# Fitting a helical minibinder to a clostridial Veg family protein

A valine lies exposed on a strand of our target, a Veg family protein from Clostridia. Around it are serines, asparagines and a threonine, and farther out, acidic side chains and a loop bearing tyrosine and lysine. We start with a 94-residue minibinder that lays its second and fourth helices across this surface.

Target: MFSKSDIENFKKKLELMVGKTIIFRYNYNKTKVKKDGVIYEGVIENISSNVIVLRKNINGNIGLIESYTFVDILSGDMEIIDIY

Starting design: GLSLFEKYAEEIKRDFGPEGDDAYYALVILRNRGKDVPEELVEKVFELYVKVLKKKRKDLKEIVDELYDIYENAKSAEEFFEKLLSFFEKKLKQ

A model of the two together, with the target as the first chain:
Amino acid sequence: MFSKSDIENFKKKLELMVGKTIIFRYNYNKTKVKKDGVIYEGVIENISSNVIVLRKNINGNIGLIESYTFVDILSGDMEIIDIY
Amino acid sequence: GLSLFEKYAEEIKRDFGPEGDDAYYALVILRNRGKDVPEELVEKVFELYVKVLKKKRKDLKEIVDELYDIYENAKSAEEFFEKLLSFFEKKLKQ
């Protein structure tokens, strides 16, 4: 379990990255770690109280809005590969 | 066609404006996590979520925070949705 301090520090780092492109791998099954998760690309649109909000690229253009919790990232269910 | 998510997302945005942004972002979580959950359970959870938001307008933050607490403690997406259903049913009775 992650502390509130760990989450808040991570949130602060992400807030500086709004507008940037994020490359990440995501494993949907909450109770399992899948090393073969699909790699996605998106743009970070907002950092809210509980989630990072991004818009995924599906075909290099407009994609779906998605939310991922900070715990999803810290646990490795959402693995950040790069932000630029 | 308007998807189930789009229907309720529009409803939240229309009824709450910017004050509903966190509730909308939580609905996005429900869409993403509902992909492996029985469709009937997903539909009921979306319906009750929006009903709770409307009935308990002054409690939006508490409702969303509890949703995420349930999310963090659930062992699976289906368990998450089952616990959410129970939580929302209790809120509608209060």

Everything we say about structure and binding comes from computed predictions, not measurements. Each step makes replacements in the working design, the best binder so far.

## Ile29→Ala

The Ile29→Ala variant's affinity is estimated to be lower than the working design's. On helix 2, isoleucine rests against the target's Val51 and Ser67, whereas alanine only grazes Ser67. The smaller side chain probably leaves a gap, and we keep isoleucine.

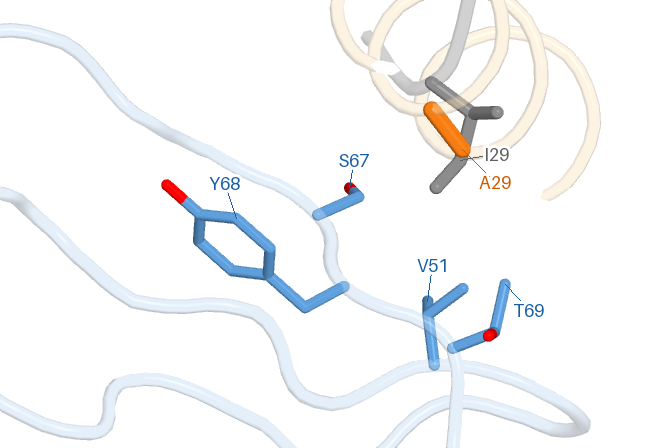
Ile29→Ala near target Val51 and Ser67, with the old side chain gray, the new one orange and target residues blue. Each close-up shows one of several predicted models, with close polar atoms joined by dashes; the text goes by what most predictions agree on, which may be fewer bonds.

## Arg31→Asn

Following Arg31→Asn, the target is predicted to be bound about as well as before. This helix 2 arginine hydrogen-bonds to the backbone of target Ile65 and forms a salt bridge with Glu66. Asparagine makes no lasting contact, though a new hydrogen bond from binder Glu72 to target Thr69 may compensate. Arginine stays.

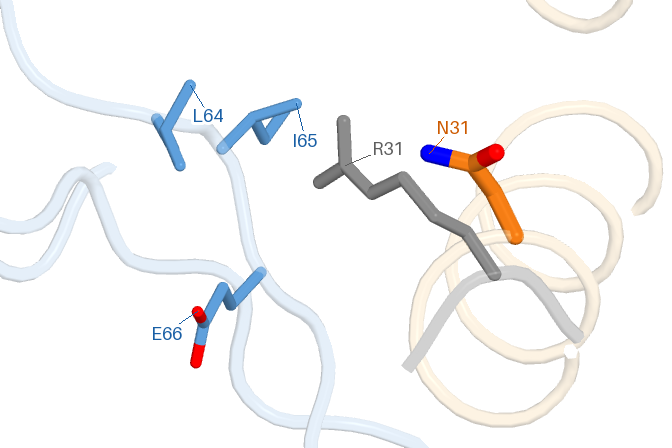
Arg31→Asn beside target Ile65 and Glu66.

## Arg31→Trp/Arg33→Glu

For Arg31→Trp/Arg33→Glu, the prediction is much weaker binding. Arg33, also on helix 2, normally touches the target's Tyr28, hydrogen-bonds to Tyr26 and pairs with Asp72. The variant cannot be placed reliably. Glutamate might repel that aspartate, but we cannot separate the two replacements, and neither is kept.

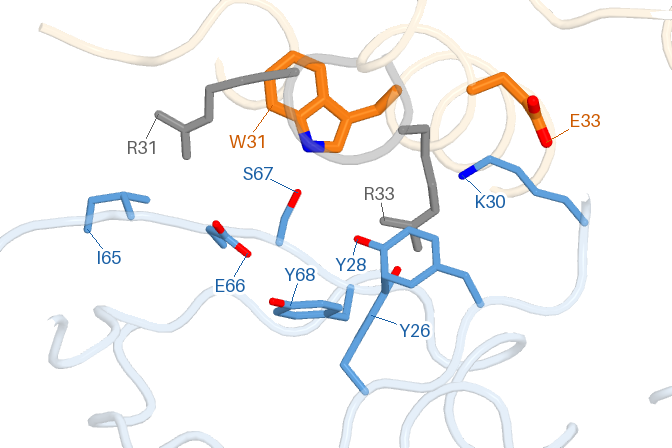
Arg31→Trp/Arg33→Glu with target Tyr26, Tyr28, Ile65 and Glu66.

## Ile29→Pro/Tyr68→Phe

This variant's estimated affinity falls far below the working design's. The binder's Tyr68, on helix 4, ordinarily lies against target Asn50, Val51 and Thr69, but now no dependable complex emerges. Proline lacks a backbone hydrogen-bond donor and may distort helix 2. We drop the pair.

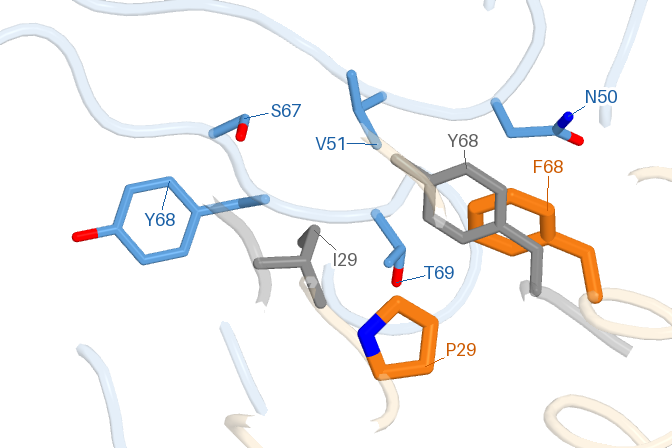
Ile29→Pro/Tyr68→Phe around target Asn50, Val51, Ser67 and Thr69.

## Arg33→Ile/Ala74→Gln

After Arg33→Ile/Ala74→Gln, we expect the target to be bound far less well. Isoleucine cannot reproduce arginine's hydrogen bond or salt bridge, while the binder's Ala74, in a loop, has only a glancing contact with target Lys30 to lose. With the variant's placement uncertain, so is the cause. Neither replacement stays.

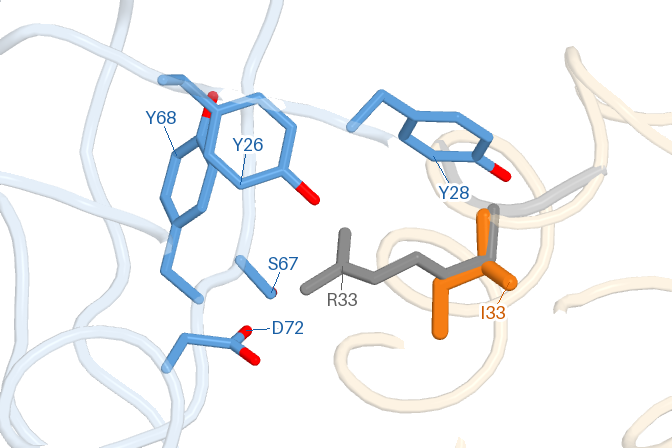
Arg33→Ile, laid onto the earlier design's pose, near target Tyr26, Tyr28 and Asp72.

## Glu72→Asp/Ala74→Gln

For Glu72→Asp/Ala74→Gln, predicted binding is essentially unchanged. On helix 4, aspartate retains the contact with target Val71 and adds a hydrogen bond to Thr69, while binder Ile29 loses its packing against target Val51. Glutamine still only brushes target Lys30, which points to Arg33→Ile as the likelier trouble in the previous step. The working design stands.

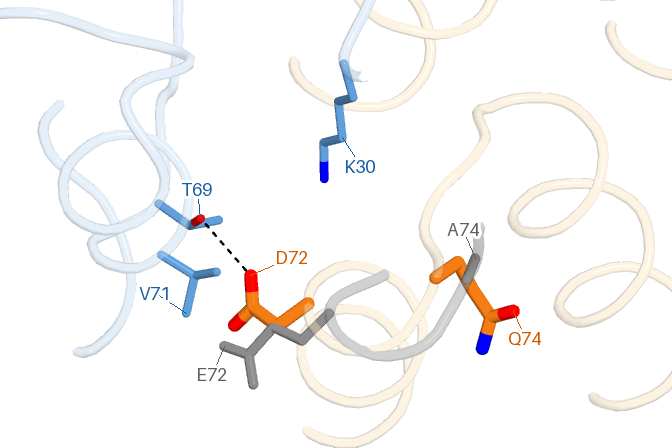
Glu72→Asp/Ala74→Gln with target Lys30, Thr69 and Val71.

## Tyr25→Asp

The Tyr25→Asp variant's affinity is estimated to be far lower. Consider what this helix 2 tyrosine does: it covers the target's Ser48, Val51 and Val53, hydrogen-bonds to Asn46, and makes a backbone hydrogen bond with Ser67. Aspartate yields no trustworthy arrangement, plausibly because a small charged group is a poor cover for two valines. Tyrosine remains.

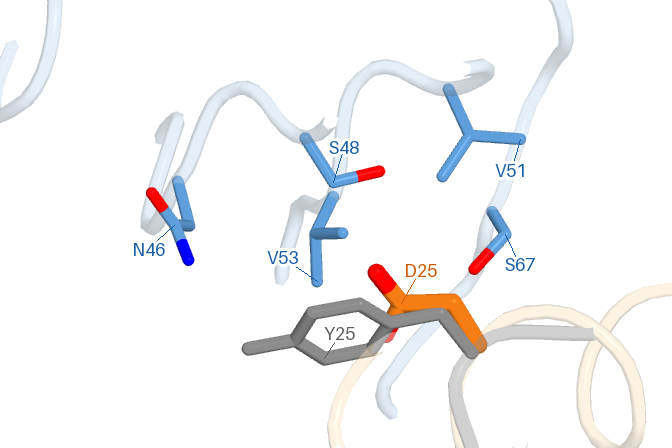
Tyr25→Asp, laid onto the earlier design's pose, facing target Asn46, Val51 and Val53.

## Asn32→Leu

Following Asn32→Leu, the target is predicted to be held much more weakly. Asparagine, on helix 2, only skims target Tyr26, Glu66 and Tyr68, yet the leucine variant finds no convincing fit. Such light contacts do not explain so large a loss. We retain asparagine.

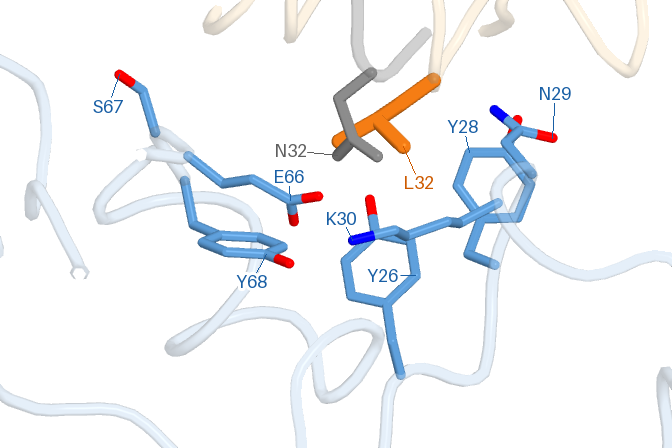
Asn32→Leu among target Tyr26, Tyr28, Glu66 and Tyr68.

## Tyr68→Phe/Glu72→Asn

For Tyr68→Phe/Glu72→Asn, the prediction is improved binding. Phenylalanine preserves the ring's contacts with target Asn50, Val51 and Thr69. Asparagine stays against target Val71 and now both touches and hydrogen-bonds to Thr69. Elsewhere, binder Asp22 and Asp65 gain hydrogen bonds to target Ser48 and Asn50, respectively, while binder Ile29 loosens from target Val51.

A neutral amide may suit a spot near the target's acidic Asp72, though the credit belongs to the pair. Both enter the working design.

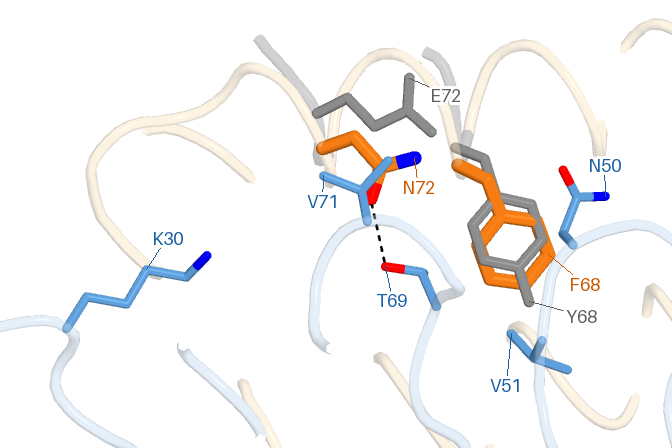
Tyr68→Phe/Glu72→Asn against target Asn50, Val51, Thr69 and Val71.

## Arg33→Met/Ala77→Asn

This variant's affinity is estimated to exceed that of our new working design. Methionine gives up arginine's polar bonds and lies along target Tyr28 and Lys30. On helix 5, where alanine has no steady partner, Asn77 hydrogen-bonds to the backbone of those same residues. Binder Asp22 gains bonds to target Asn50, and binder Asn32 meets target Tyr28, while binder Tyr25 loses its bond to target Asn46 and binder Ile29 eases off target Ser67.

Together, the replacements may grip the target's loop by both side chains and backbone. We carry both forward.

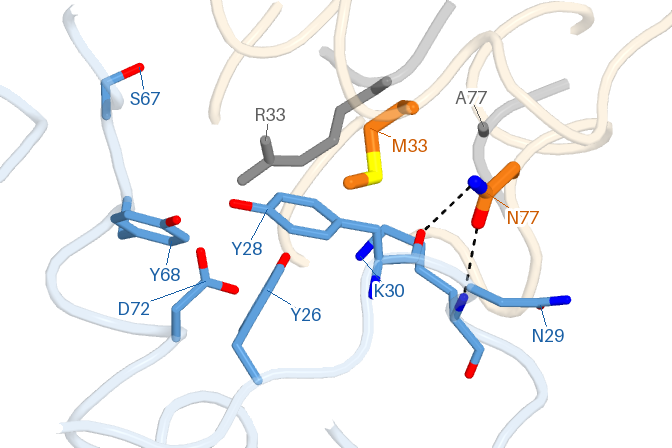
Arg33→Met/Ala77→Asn by target Tyr26, Tyr28, Lys30 and Asp72.

## Ile29→Tyr/Tyr71→Gln

With Ile29→Tyr/Tyr71→Gln, we expect the target to be bound far worse. Tyr71, on helix 4, hydrogen-bonds to target Tyr26 and Asp72, makes a backbone bond with Lys30, and nestles against Lys30, Thr69 and Asp72. Glutamine scarcely reaches the last two.

The new Tyr29 contacts target Ser67, Tyr68 and Thr69 and bonds to Asp72, but binder Asp22 loses its bonds to target Ser48 and Asn50. The gains apparently cannot cover the losses, and we discard both replacements.

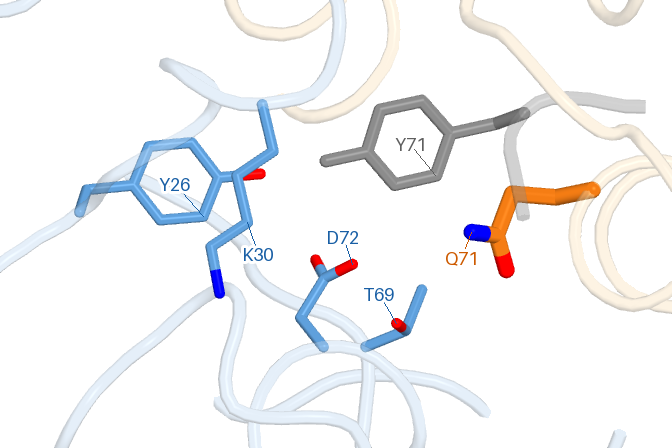
Tyr71→Gln with target Tyr26, Lys30, Thr69 and Asp72.

## Phe68→Met/Ala74→Phe

For Phe68→Met/Ala74→Phe, computed binding is greatly weakened. A flexible chain replaces the ring over target Asn50, Val51 and Thr69, and a bulky ring replaces the alanine now resting on target Lys30. Either could spoil the fit, but there is no reliable structure to tell us which. Neither is kept.

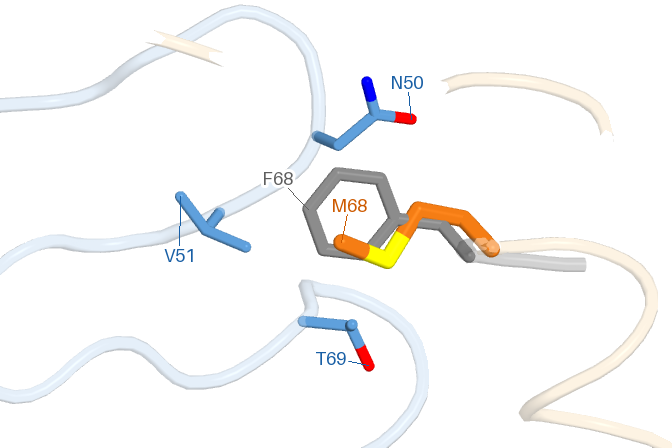
Phe68→Met, laid onto the earlier design's pose, over target Asn50, Val51 and Thr69.

## Asn32→Ile

The Asn32→Ile variant's estimated affinity is far below the working design's. By now, asparagine leans on target Tyr28 and hydrogen-bonds to Glu66. Isoleucine, like leucine earlier, leaves the binding arrangement unresolved, suggesting that branched hydrophobic groups do not suit this position. Asparagine stays.

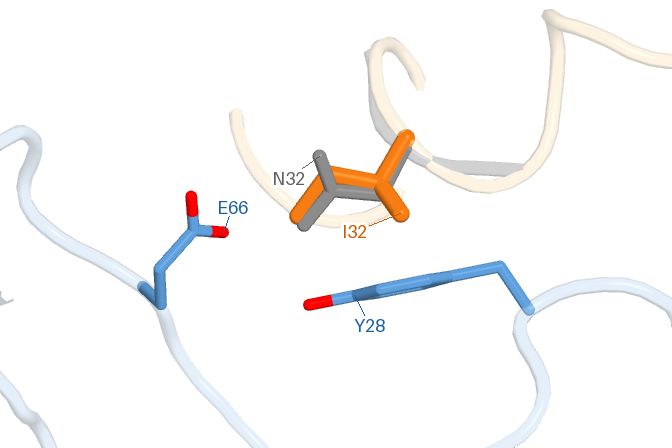
Asn32→Ile, laid onto the earlier design's pose, near target Tyr28 and Glu66.

## Phe16→Leu/Tyr25→Asp

Following Phe16→Leu/Tyr25→Asp, the target is predicted to be bound much less well. Phe16, on helix 1, has no stable target contact, whereas Tyr25 still covers target Ser48, Val51 and Val53. No credible complex appears, as with Tyr25→Asp alone, so that replacement probably suffices to explain the loss. We keep neither.

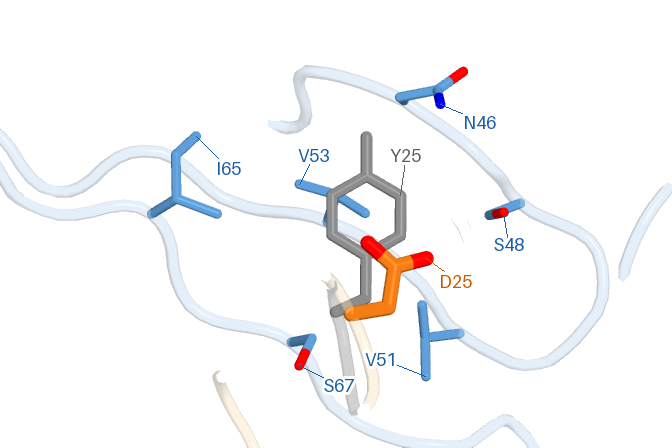
Tyr25→Asp, laid onto the earlier design's pose, beside target Ser48, Val51 and Val53.

## Asn32→Tyr/Tyr71→Arg

For Asn32→Tyr/Tyr71→Arg, the prediction is a large loss of binding. Tyr32 meets target Tyr26, Tyr28 and Tyr68 but lacks the bond to Glu66. Arg71 trades tyrosine's network for a salt bridge with target Asp72, bringing its positive charge close to Lys30. Binder Ala74 and Asn77 both lose their hold on that lysine, and binder Asp22 loses its bond to the backbone of target Asn50. The salt bridge seems a poor exchange, and we set the pair aside.

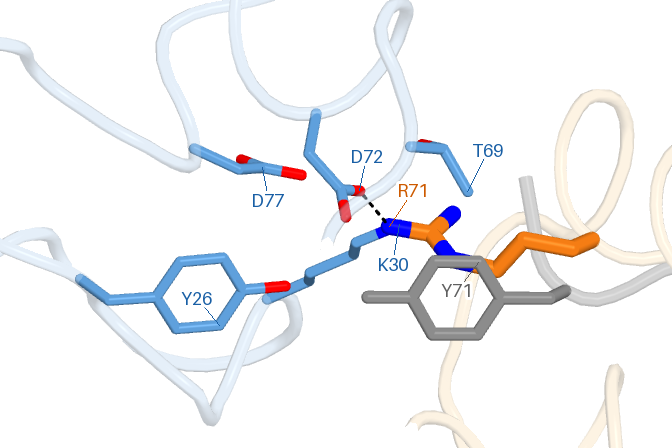
Tyr71→Arg among target Tyr26, Lys30, Thr69 and Asp72.

## Asp22→Glu

The Asp22→Glu variant's affinity is estimated to be higher than the working design's. On helix 2, aspartate already bonds to target Ser48 and Asn50 and touches Ser49. Glutamate keeps all this and adds a hydrogen bond to that serine's backbone. One more methylene presumably lets the same charge reach farther into the loop. Glutamate joins the working design.

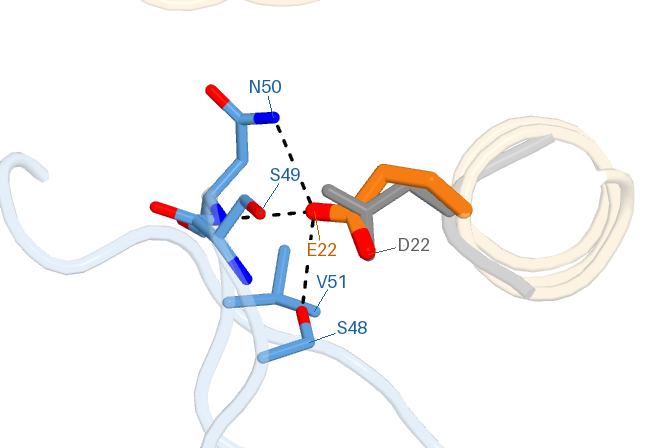
Asp22→Glu at target Ser48, Ser49 and Asn50.

## Arg31→Trp

After Arg31→Trp, we expect the target to be bound less well. Tryptophan loses the bonds to target Ile65 and Glu66 and finds no steady partner. Binder Ala74 also slips off target Lys30, although binder Ile29 regains target Ser67. Since asparagine loses the same bonds at little cost in the starting design, bulk or the changed surroundings may matter here. We keep arginine.

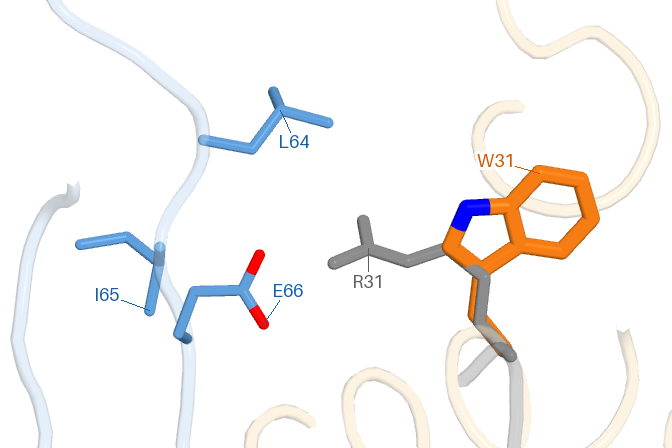
Arg31→Trp beside target Leu64, Ile65 and Glu66.

## Asp22→Glu/Arg33→Met/Tyr68→Phe/Glu72→Asn/Ala77→Asn

Our best design carries these five replacements. It is predicted to bind far better than the start, with a confidently modelled interface.

Final design: GLSLFEKYAEEIKRDFGPEGDEAYYALVILRNMGKDVPEELVEKVFELYVKVLKKKRKDLKEIVDELFDIYNNAKSNEEFFEKLLSFFEKKLKQ

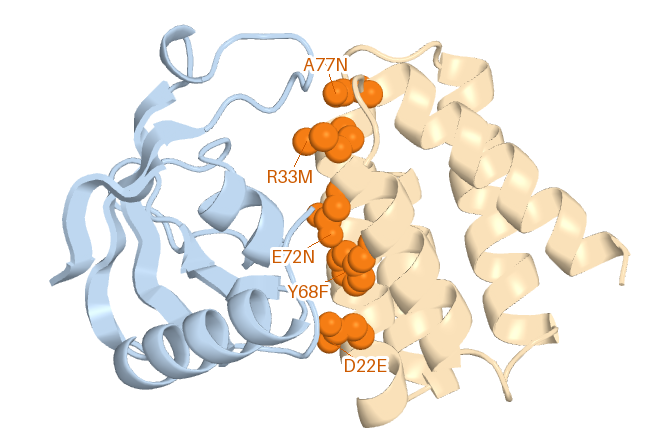
The final complex, with the target pale blue, the binder pale orange and side chains that differ from the start as orange spheres.

So what does this target want? The predictions favor aromatic rings at the center: binder Tyr25 over target Val51 and Val53, binder Phe68 over target Val51 and Thr69, and binder Tyr71 between target Lys30 and Asp72.

Around these, they favor hydrogen bonds with the right reach: glutamate at binder position 22 for the target's Ser48–Asn50 loop, and asparagines at 32, 72 and 77 for target Glu66, Thr69 and the backbone of Tyr28 and Lys30, respectively. Binder Met33 adds packing along that last loop. Remember that Phe68 with Asn72, and Met33 with Asn77, show their benefit only as pairs.

On the binder, the predictions argue against aspartate at 25, alanine at 29, tryptophan at 31 and branched hydrophobic side chains at 32. Less directly, through paired replacements, they also discourage proline within helix 2, glutamate or isoleucine at 33, and giving up the tyrosine at 71.